Substitutions in a nanobody against a Bacillus DUF960 protein

Target, a DUF960 domain-containing protein: MKIFNLYRQCYGTASIDKILPSIITKSIWDFFKTQIIMRSNTKSLLSYKHIFNLKLEDNYLVLNYQQENLDFEIRSKTNVIVDNLPMEQSIWIIDNGKSFIMMLPSDY

Starting nanobody: QVQLQESGGGLVQAGGSLRLSCAASGRTSSILAMAWFRQTPGKEREFVAAIDVRFGSNLYADSVKGRLTISRGNAKNTVSLQMNVLKPDDTAVYYCAALTLRRNDFSNYWGQGTQVTVSS

Computed backbone of the complex, before any changes:
């Protein structure tokens, strides 16, 4: 079964491009796309708002993923080594019906 | 093209355990996740569990949480399903799936299935 074409509809705001290195945004997108394909194979609803809280553990990027109004939280320690994360950062991916847009909460 | 080979099915008494394995071969670089589904005759294929092959996060159907565990295997592109406290309702053909993204298309590849039979 063909599930969904996500690749061509993923955008980041200018604010994201200024704040986050591409290795981090790519890691978030890779994680997100895998979550979508896995969950699209269930009968579960997908929220329009996907929340990533970023932090470092032993210089590895850690993603904490939630969907608004759904009762789950996924923490994933990635293999991405980051020397410095400017601050603990909340990143949203918003489904506006046509595309997925990665943004800061202040961009909303 | 992705080929999948399941193993580990069989007959077990209720309350028992089985461990299923699935190995992927071929164009495996496009695989984002591997999953298990199951099917009983006359019903549509039901999602059981999935695992992100890169990040290791997993997802379970509510009906199997706490009893079935999906994990990455020791070999590359291998996943397993540990099945504990099996019930007669778990009787089904279990299919391994590779959930892939290539270009702009998500596609599922399926194994031939392995029978699990749980007797009372």
């Amino acid at each position: 079964m063909k599930i969904f074409n996500l690749y061509r509809q993923c955008y980041g705001t200018a604010s994201i491009d200024k704040i986050l290195p591409s290795i981090i945004t790519k890691s978030i997108w890779d994680f997100f796309k895998t979550q979508i394909i896995m969950r699209s194979n269930t009968k579960s609803l997908l929220s329009y708002k996907h929340i990533f809280n970023l932090k470092l553990e032993d210089n590895y990027l850690v993603l904490n993923y939630q969907q608004e109004n759904l009762d789950f939280e996924i923490r994933s320690k990635t293999n991405v080594i980051v020397d410095n994360l400017p601050m603990e950062q909340s990143i949203w991916i918003i489904d506006n019906g046509k595309s997925f847009i990665m943004m800061l909460p202040s961009d909303y | 093209q992705v080929q999948l080979q399941e193993s580990g099915g069989g007959l077990v008494q209720a309350g028992g355990s089985l461990r299923l394995s699935c190995a992927a071969s071929g164009r495996t670089s496009s695989i984002l996740a591997m999953a298990w589904f199951r099917q009983t005759p006359g019903k549509e294929r039901e999602f059981v569990a999935a695992i992100d092959v890169r990040f290791g996060s997993n997802l379970y159907a509510d009906s199997v949480k706490g009893r079935l565990t999906i994990s990455r295997g020791n070999a590359k592109n291998t996943v397993s399903l540990q099945m504990n406290v099996l019930k007669p309702d778990d009787t089904a053909v279990y299919y391994c799936a590779a959930l892939t993204l290539r270009r702009n298309d998500f596609s599922n590849y399926w194994g031939q299935g392995t029978q699990v039979t749980v007797s009372s």

Residues are numbered sequentially along each chain, not by an antibody scheme. The site centers on a helical target surface bearing D30, F31, T34, Q35, I37, M38 and N41. The binder's CDR1, CDR2 and framework lie against it, while CDR3 also reaches target F4, L6 and Y7. All structures and binding outcomes here are computed rather than measured.

Every substitution is in the binder. Each mutant is compared with the parent sequence, the best design up to that point.

After S57T, D105I and F106V, is the binder predicted to attach better?

Result: No, far less well, and no reliable pose emerges. In the parent, S57 hydrogen-bonds to target Q35, D105 has no lasting contact, and F106 rests on target F4, L6 and I37. This mutant alone cannot show which change matters.

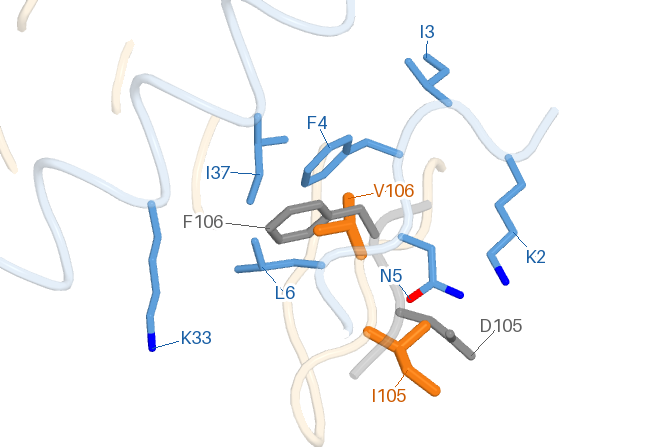
F106V and D105I near target F4, L6 and I37, with old side chains gray, new ones orange and target residues blue. In every panel, a dashed line is a polar contact in that particular model; the text follows the consensus of the predictions, so the two can differ.

Are L99P, N104P and D105W tolerated without loss of predicted affinity?

Result: No, predicted affinity falls, and the binder's placement is uncertain. The parent's L99 covers target I37 and M38, and its N104 touches target Y7. Proline restricts the backbone and has no amide hydrogen to donate, so two of them may distort CDR3.

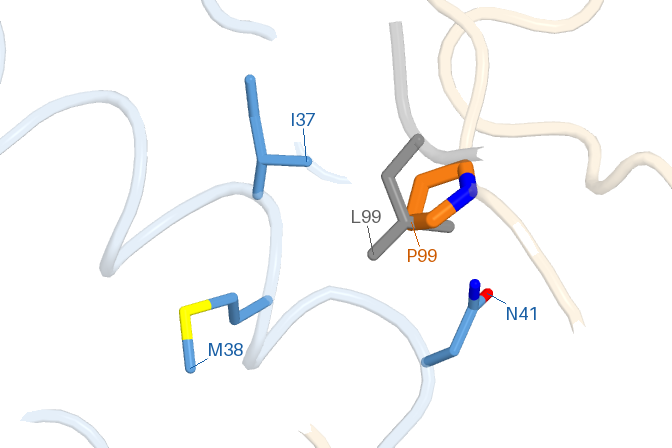
L99P beside target I37, M38 and N41.

Are D105I and F106V by themselves a help, a hindrance or neither for predicted binding?

Result: A help, and this mutant becomes the parent sequence. Position 105 still has no stable partner, and V106 keeps only target I37. Binder L101 now reaches I37 too, while binder E44 loses its salt bridge to target K43. The smaller valine may let CDR3 settle differently. The first mutant differs only by S57T, which therefore appears harmful in that setting.

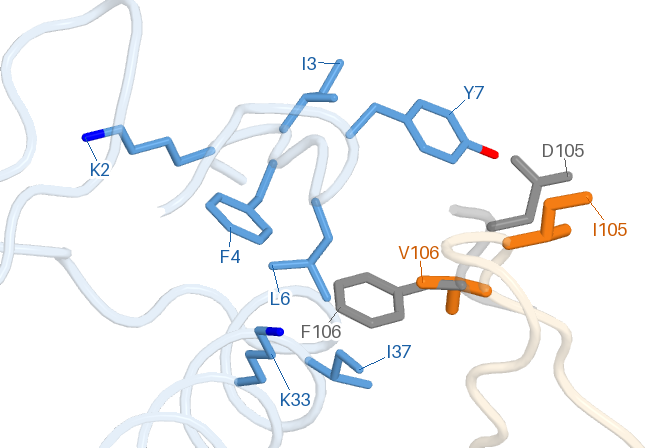
F106V and D105I near target F4, L6 and I37.

If the binder carried A33W, L99F and L101D, would its modelled binding get stronger?

Result: No, it would weaken sharply, with no dependable pose. Binder A33 touches target M38, L99 touches target I37 and M38, and L101 touches target L6 and I37. Tryptophan could crowd this nonpolar patch, and aspartate would bring it a charge that is costly to bury.

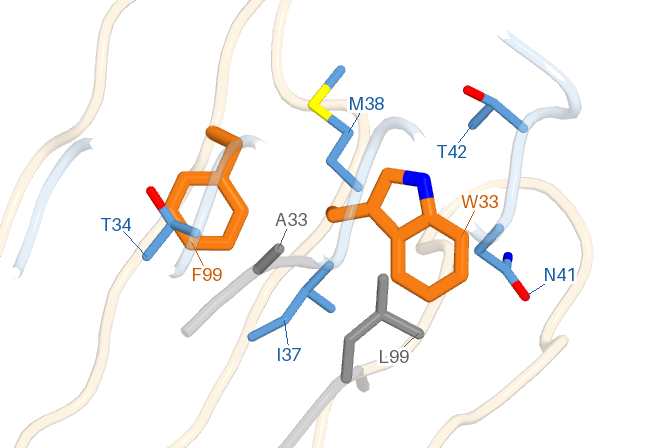
A33W and L99F around target I37 and M38.

Do I51D, R54V and S57D make the binder attach better in the prediction?

Result: No, much less well, and it cannot be placed reliably. The parent's I51 grazes target M38, R54 forms a salt bridge with target D30, and S57 bonds to target Q35. Two new negative charges in CDR2 may suit neither the loop's fold nor a surface carrying D30.

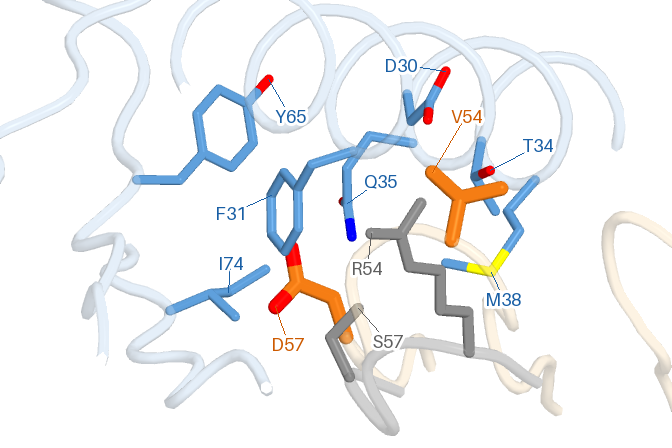
R54V and S57D, overlaid on the parent's pose, near target D30, F31 and Q35.

Can the binder take L32F, I51V and D52N without losing predicted affinity?

Result: No, the predicted loss is large, and the pose is unresolved. Binder L32 and D52 both lie against target T34, with D52 also on target M38. A bulky ring might not fit there, or the aspartate's charge might help organize CDR2.

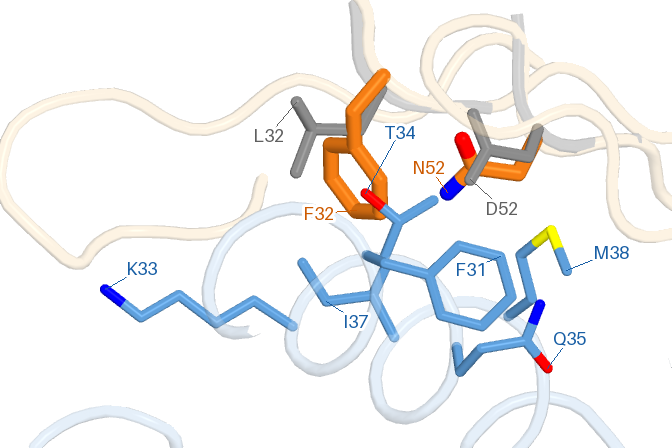
L32F and D52N, overlaid on the parent's pose, near target T34 and M38.

What is the computed verdict on N104M and I105V: help, hindrance or neither?

Result: A hindrance. M104 keeps target Y7 and adds packing and a backbone hydrogen bond with target L6, while V105 brushes target I3, F4 and N5. However, binder F37 leaves target N41 and binder A50 leaves target M38. The gains at the edge may come at the expense of seating on the helix.

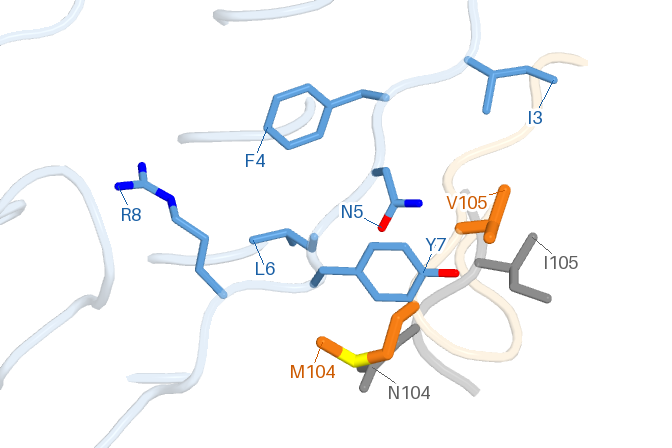
N104M and I105V along target I3 to R8.

Would L32V, S57T and S107T strengthen predicted binding?

Result: Yes, and this mutant becomes the parent sequence. V32 stays on target T34. T57 keeps the bond to target Q35 and, with its extra methyl group, also meets target F31 and I74. T107 gains target M1. Elsewhere, binder R54 bonds to target S27 and binder L101 reaches target K33. S57T appeared harmful earlier, so its effect seems to depend on the accompanying substitutions.

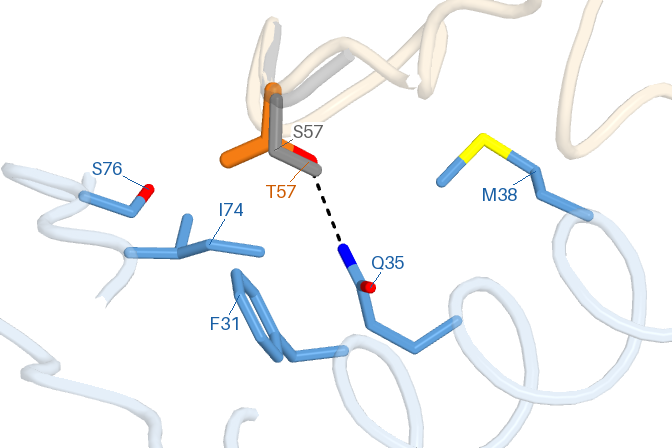
S57T among target F31, Q35 and I74.

With L59Y and N104R, is the binder expected to attach better?

Result: No, far less well, with no trustworthy pose. The parent's L59 fits against target M38, R39 and T42, and its N104 now hydrogen-bonds to the backbone of target L6. Tyrosine may be too large for the first spot, and arginine could be repelled by target R8 near the second.

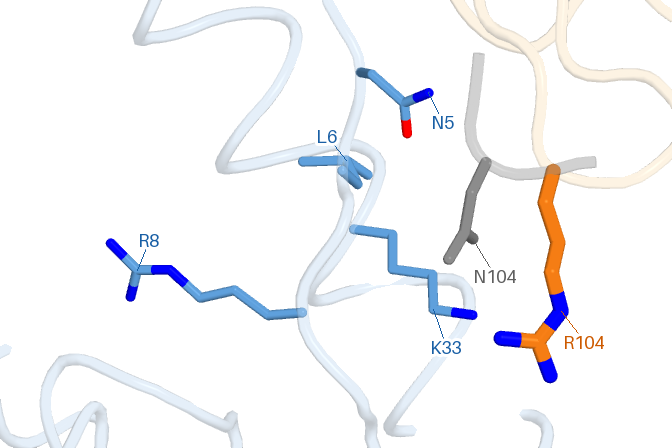
N104R, overlaid on the parent's pose, near target L6 and R8.

Are D52N, T107S and N108R tolerated, as far as predicted affinity goes?

Result: No, it drops steeply, and no clear pose forms. In the parent, D52 touches target T34 and M38, T107 touches target M1, and N108 pairs with the backbone of target K2. D52N has now appeared in two much poorer mutants, which makes it a suspect, though it is never tested alone.

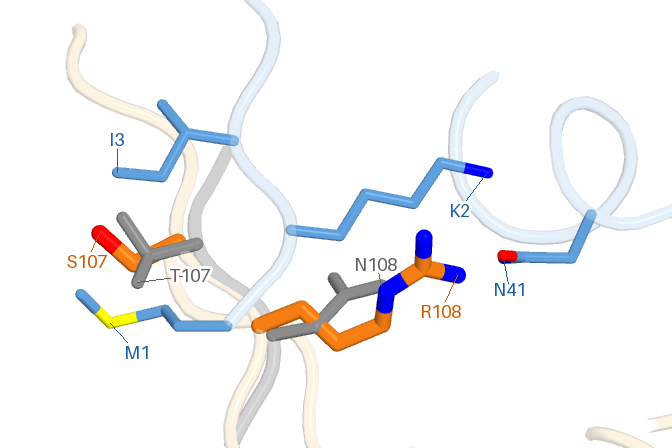
N108R and T107S, overlaid on the parent's pose, near target M1 and K2.

Do V32L and L59Y help predicted binding, hinder it or do neither?

Result: They hinder it greatly, leaving the pose uncertain. V32L restores a leucine that sat on target T34 in earlier parents. Suspicion therefore falls more on L59Y, which again puts a rigid ring where leucine fits against target M38, R39 and T42.

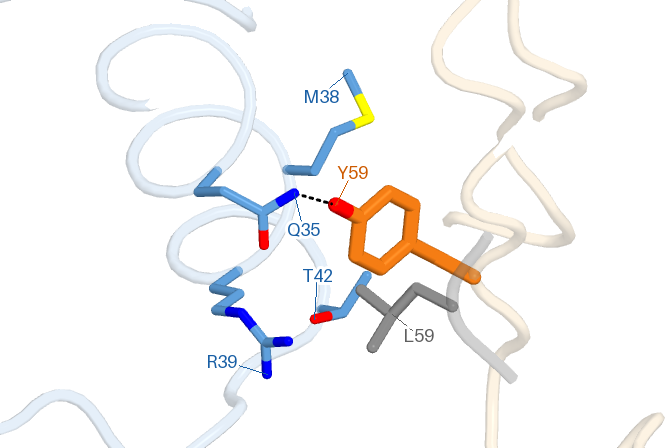
L59Y beside target M38, R39 and T42.

If the binder carried V32A, A50D and Y109F, would computed binding strengthen?

Result: No, it would be much weaker, with no settled pose. The parent's V32 touches target T34, its A50 target M38, and its Y109 target M1. Pressing an aspartate against methionine is a plausible cause, although the other substitutions may contribute.

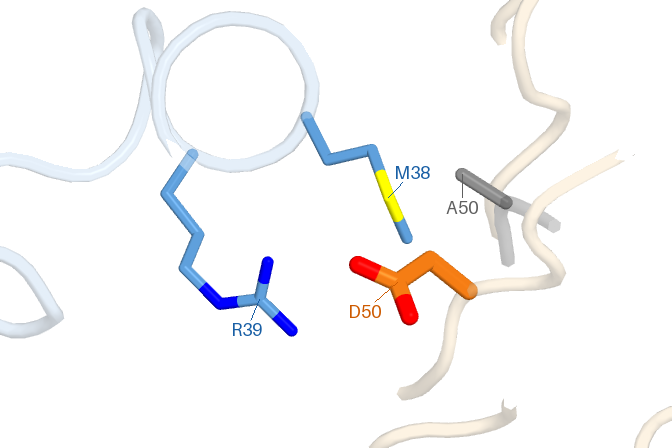
A50D beside target M38 and R39.

After A33P, R54I and F55L, does the modelled binder attach better?

Result: No, far less well, and its position is unclear. The parent's A33 sits on target M38, R54 bonds to target S27 and D30, and F55 spreads over target D30, F31 and T78. Leucine may cover that surface poorly, and proline may strain CDR1.

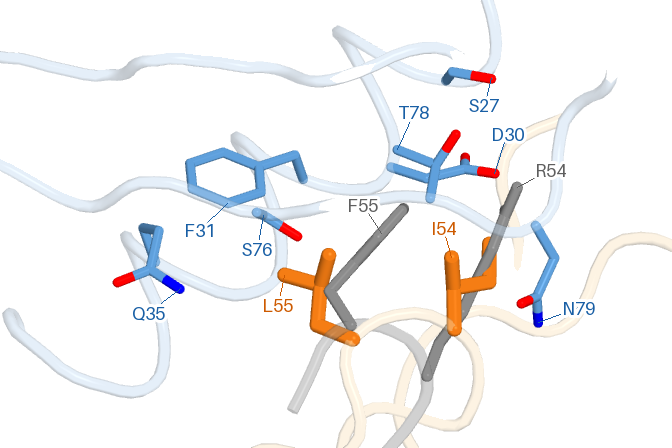
F55L and R54I near target S27, D30, F31 and T78.

Does predicted affinity hold up under L99I and N108S?

Result: No, much of it is lost. I99 only skims target I37 and leaves target M38. S108 keeps the backbone bond to target K2 but no longer packs against it. Binder F47, D52 and R54 also lose contacts with target N41, M38 and S27, respectively. Isoleucine branches close to the backbone, which may spoil the fit on the helix.

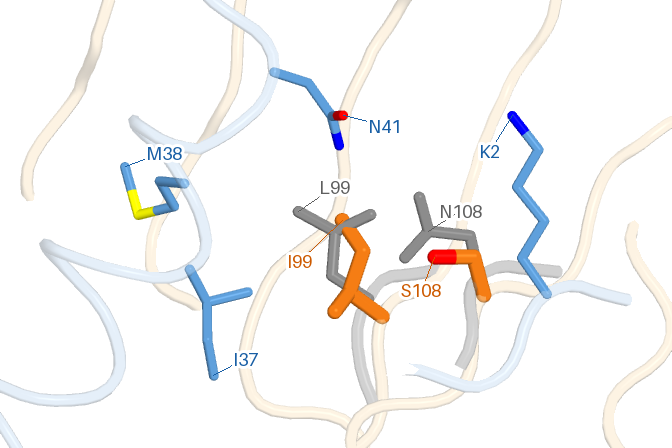
N108S and L99I near target K2, I37 and M38.

For predicted binding, are R54N, L99Y and T107S a help, a hindrance or neither?

Result: Neither, really, so the parent stays. Y99 keeps target I37 and trades target M38 for a hydrogen bond to target N41. N54 gives up the bonds to target S27 and D30, S107 slips off target M1, and binder F47, D52 and L59 shed contacts. Gains and losses may cancel.

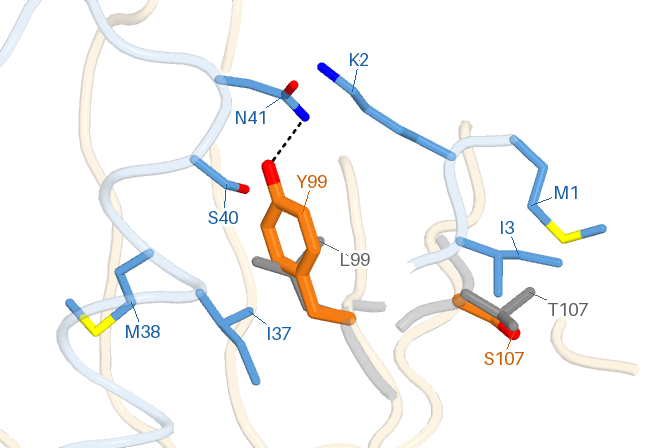
L99Y and T107S near target M1, I37 and N41.

Would R54N, T100S and R102V make modelled binding stronger?

Result: No, it would stay about the same, and the parent is kept. Binder positions 100 and 102 have no lasting contact before or after. N54 again drops the salt bridge to target D30, which thus seems dispensable, perhaps because R54 also lies near the like charge of target K26.

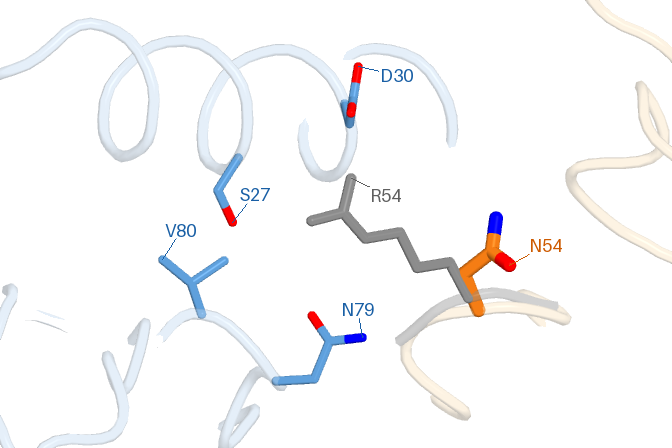
R54N near target S27 and D30.

With I31L, L99Y and N108R, is the binder predicted to attach better?

Result: Yes, and this mutant becomes the parent sequence. Y99 again lays its ring on target I37 and bonds to target N41, a plausible source of the gain, though not an isolated one. L31 has no stable contact, and R108 gives up target K2 to graze target M1 and N41. Binder R54 exchanges its bond to target S27 for bonds to target T34 and the D30 backbone, while binder V32 leaves T34.

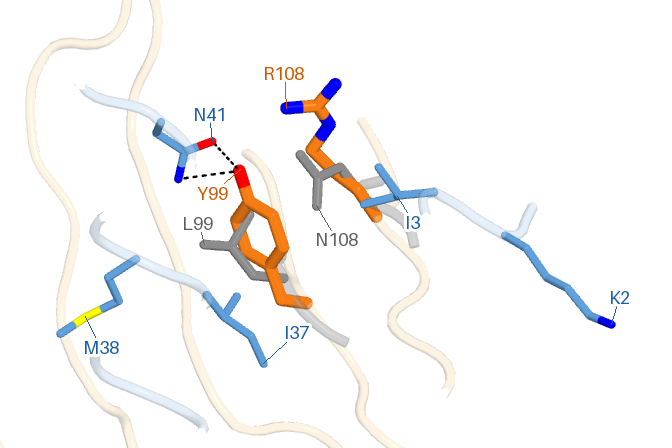
N108R and L99Y near target K2, I37 and N41.

Are R54N and I105R tolerated without loss of predicted affinity?

Result: Yes, it is about unchanged, and the parent stays. N54 loses its hold on target D30 and T34. R105 rests on target I3, whereas I105 only brushed target F4 and N5. Binder T107 also gains I3, and binder Y109 gains target M1, which may compensate.

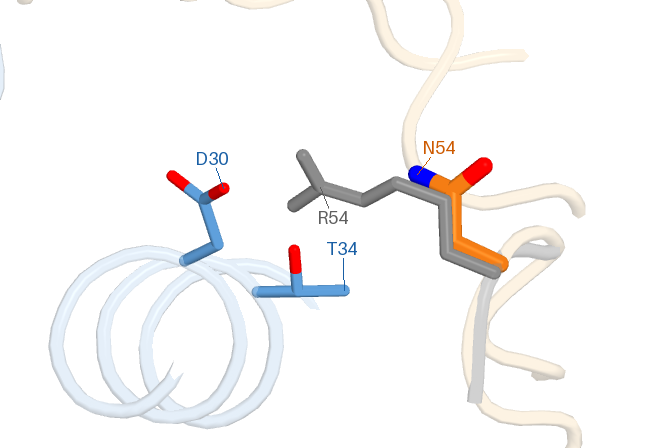
R54N near target D30 and T34.

What is the computed verdict on V53L, R54N and N58T: help, hindrance or neither?

Result: Neither, so the parent is retained. Position 53 has no firm contact either way, T58 just brushes target M38, and N54 again lets go of target D30 and T34. With little gained to offset that loss, the arginine's bonds seem to add little overall.

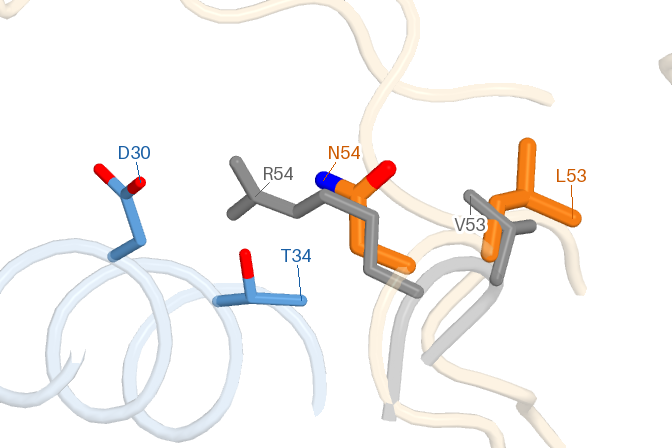
R54N and V53L near target D30 and T34.

The best design overall carries I31L, L32V, S57T, L99Y, D105I, F106V, S107T and N108R. It is predicted to bind far better than the starting nanobody, with a confidently modelled interface.

Final sequence: QVQLQESGGGLVQAGGSLRLSCAASGRTSSLVAMAWFRQTPGKEREFVAAIDVRFGTNLYADSVKGRLTISRGNAKNTVSLQMNVLKPDDTAVYYCAAYTLRRNIVTRYWGQGTQVTVSS

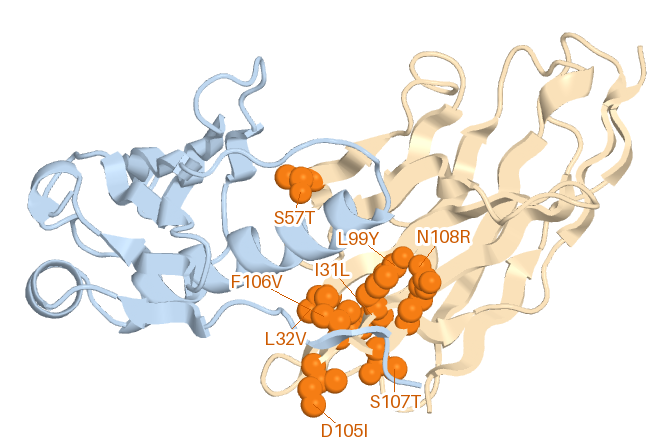
The final complex, with the target pale blue, the binder pale orange and side chains that differ from the start as orange spheres.

The predictions favor close, mostly nonpolar cover of the target helix. Target M38 is met by small binder residues at 33 and 50, aspartate at 52 and leucine at 59. Target I37 is covered by binder Y99, L101 and V106, with the tyrosine also bonding to target N41. Binder F55 and T57 cover target F31, and the threonine bonds to target Q35. Framework F37 and F47 rest on target N41, while binder N104 and V106 pair with the backbone of target L6 and F4.

Binder position 54 accepts arginine or asparagine, and 105 appears to accept isoleucine or arginine. Because substitutions come in groups, the cautions are inferences. The predictions argue against bulk at binder 33 or 59, aspartate at 50, 51, 57 or 101, asparagine at 52, isoleucine at 99, and proline in the contacting loops.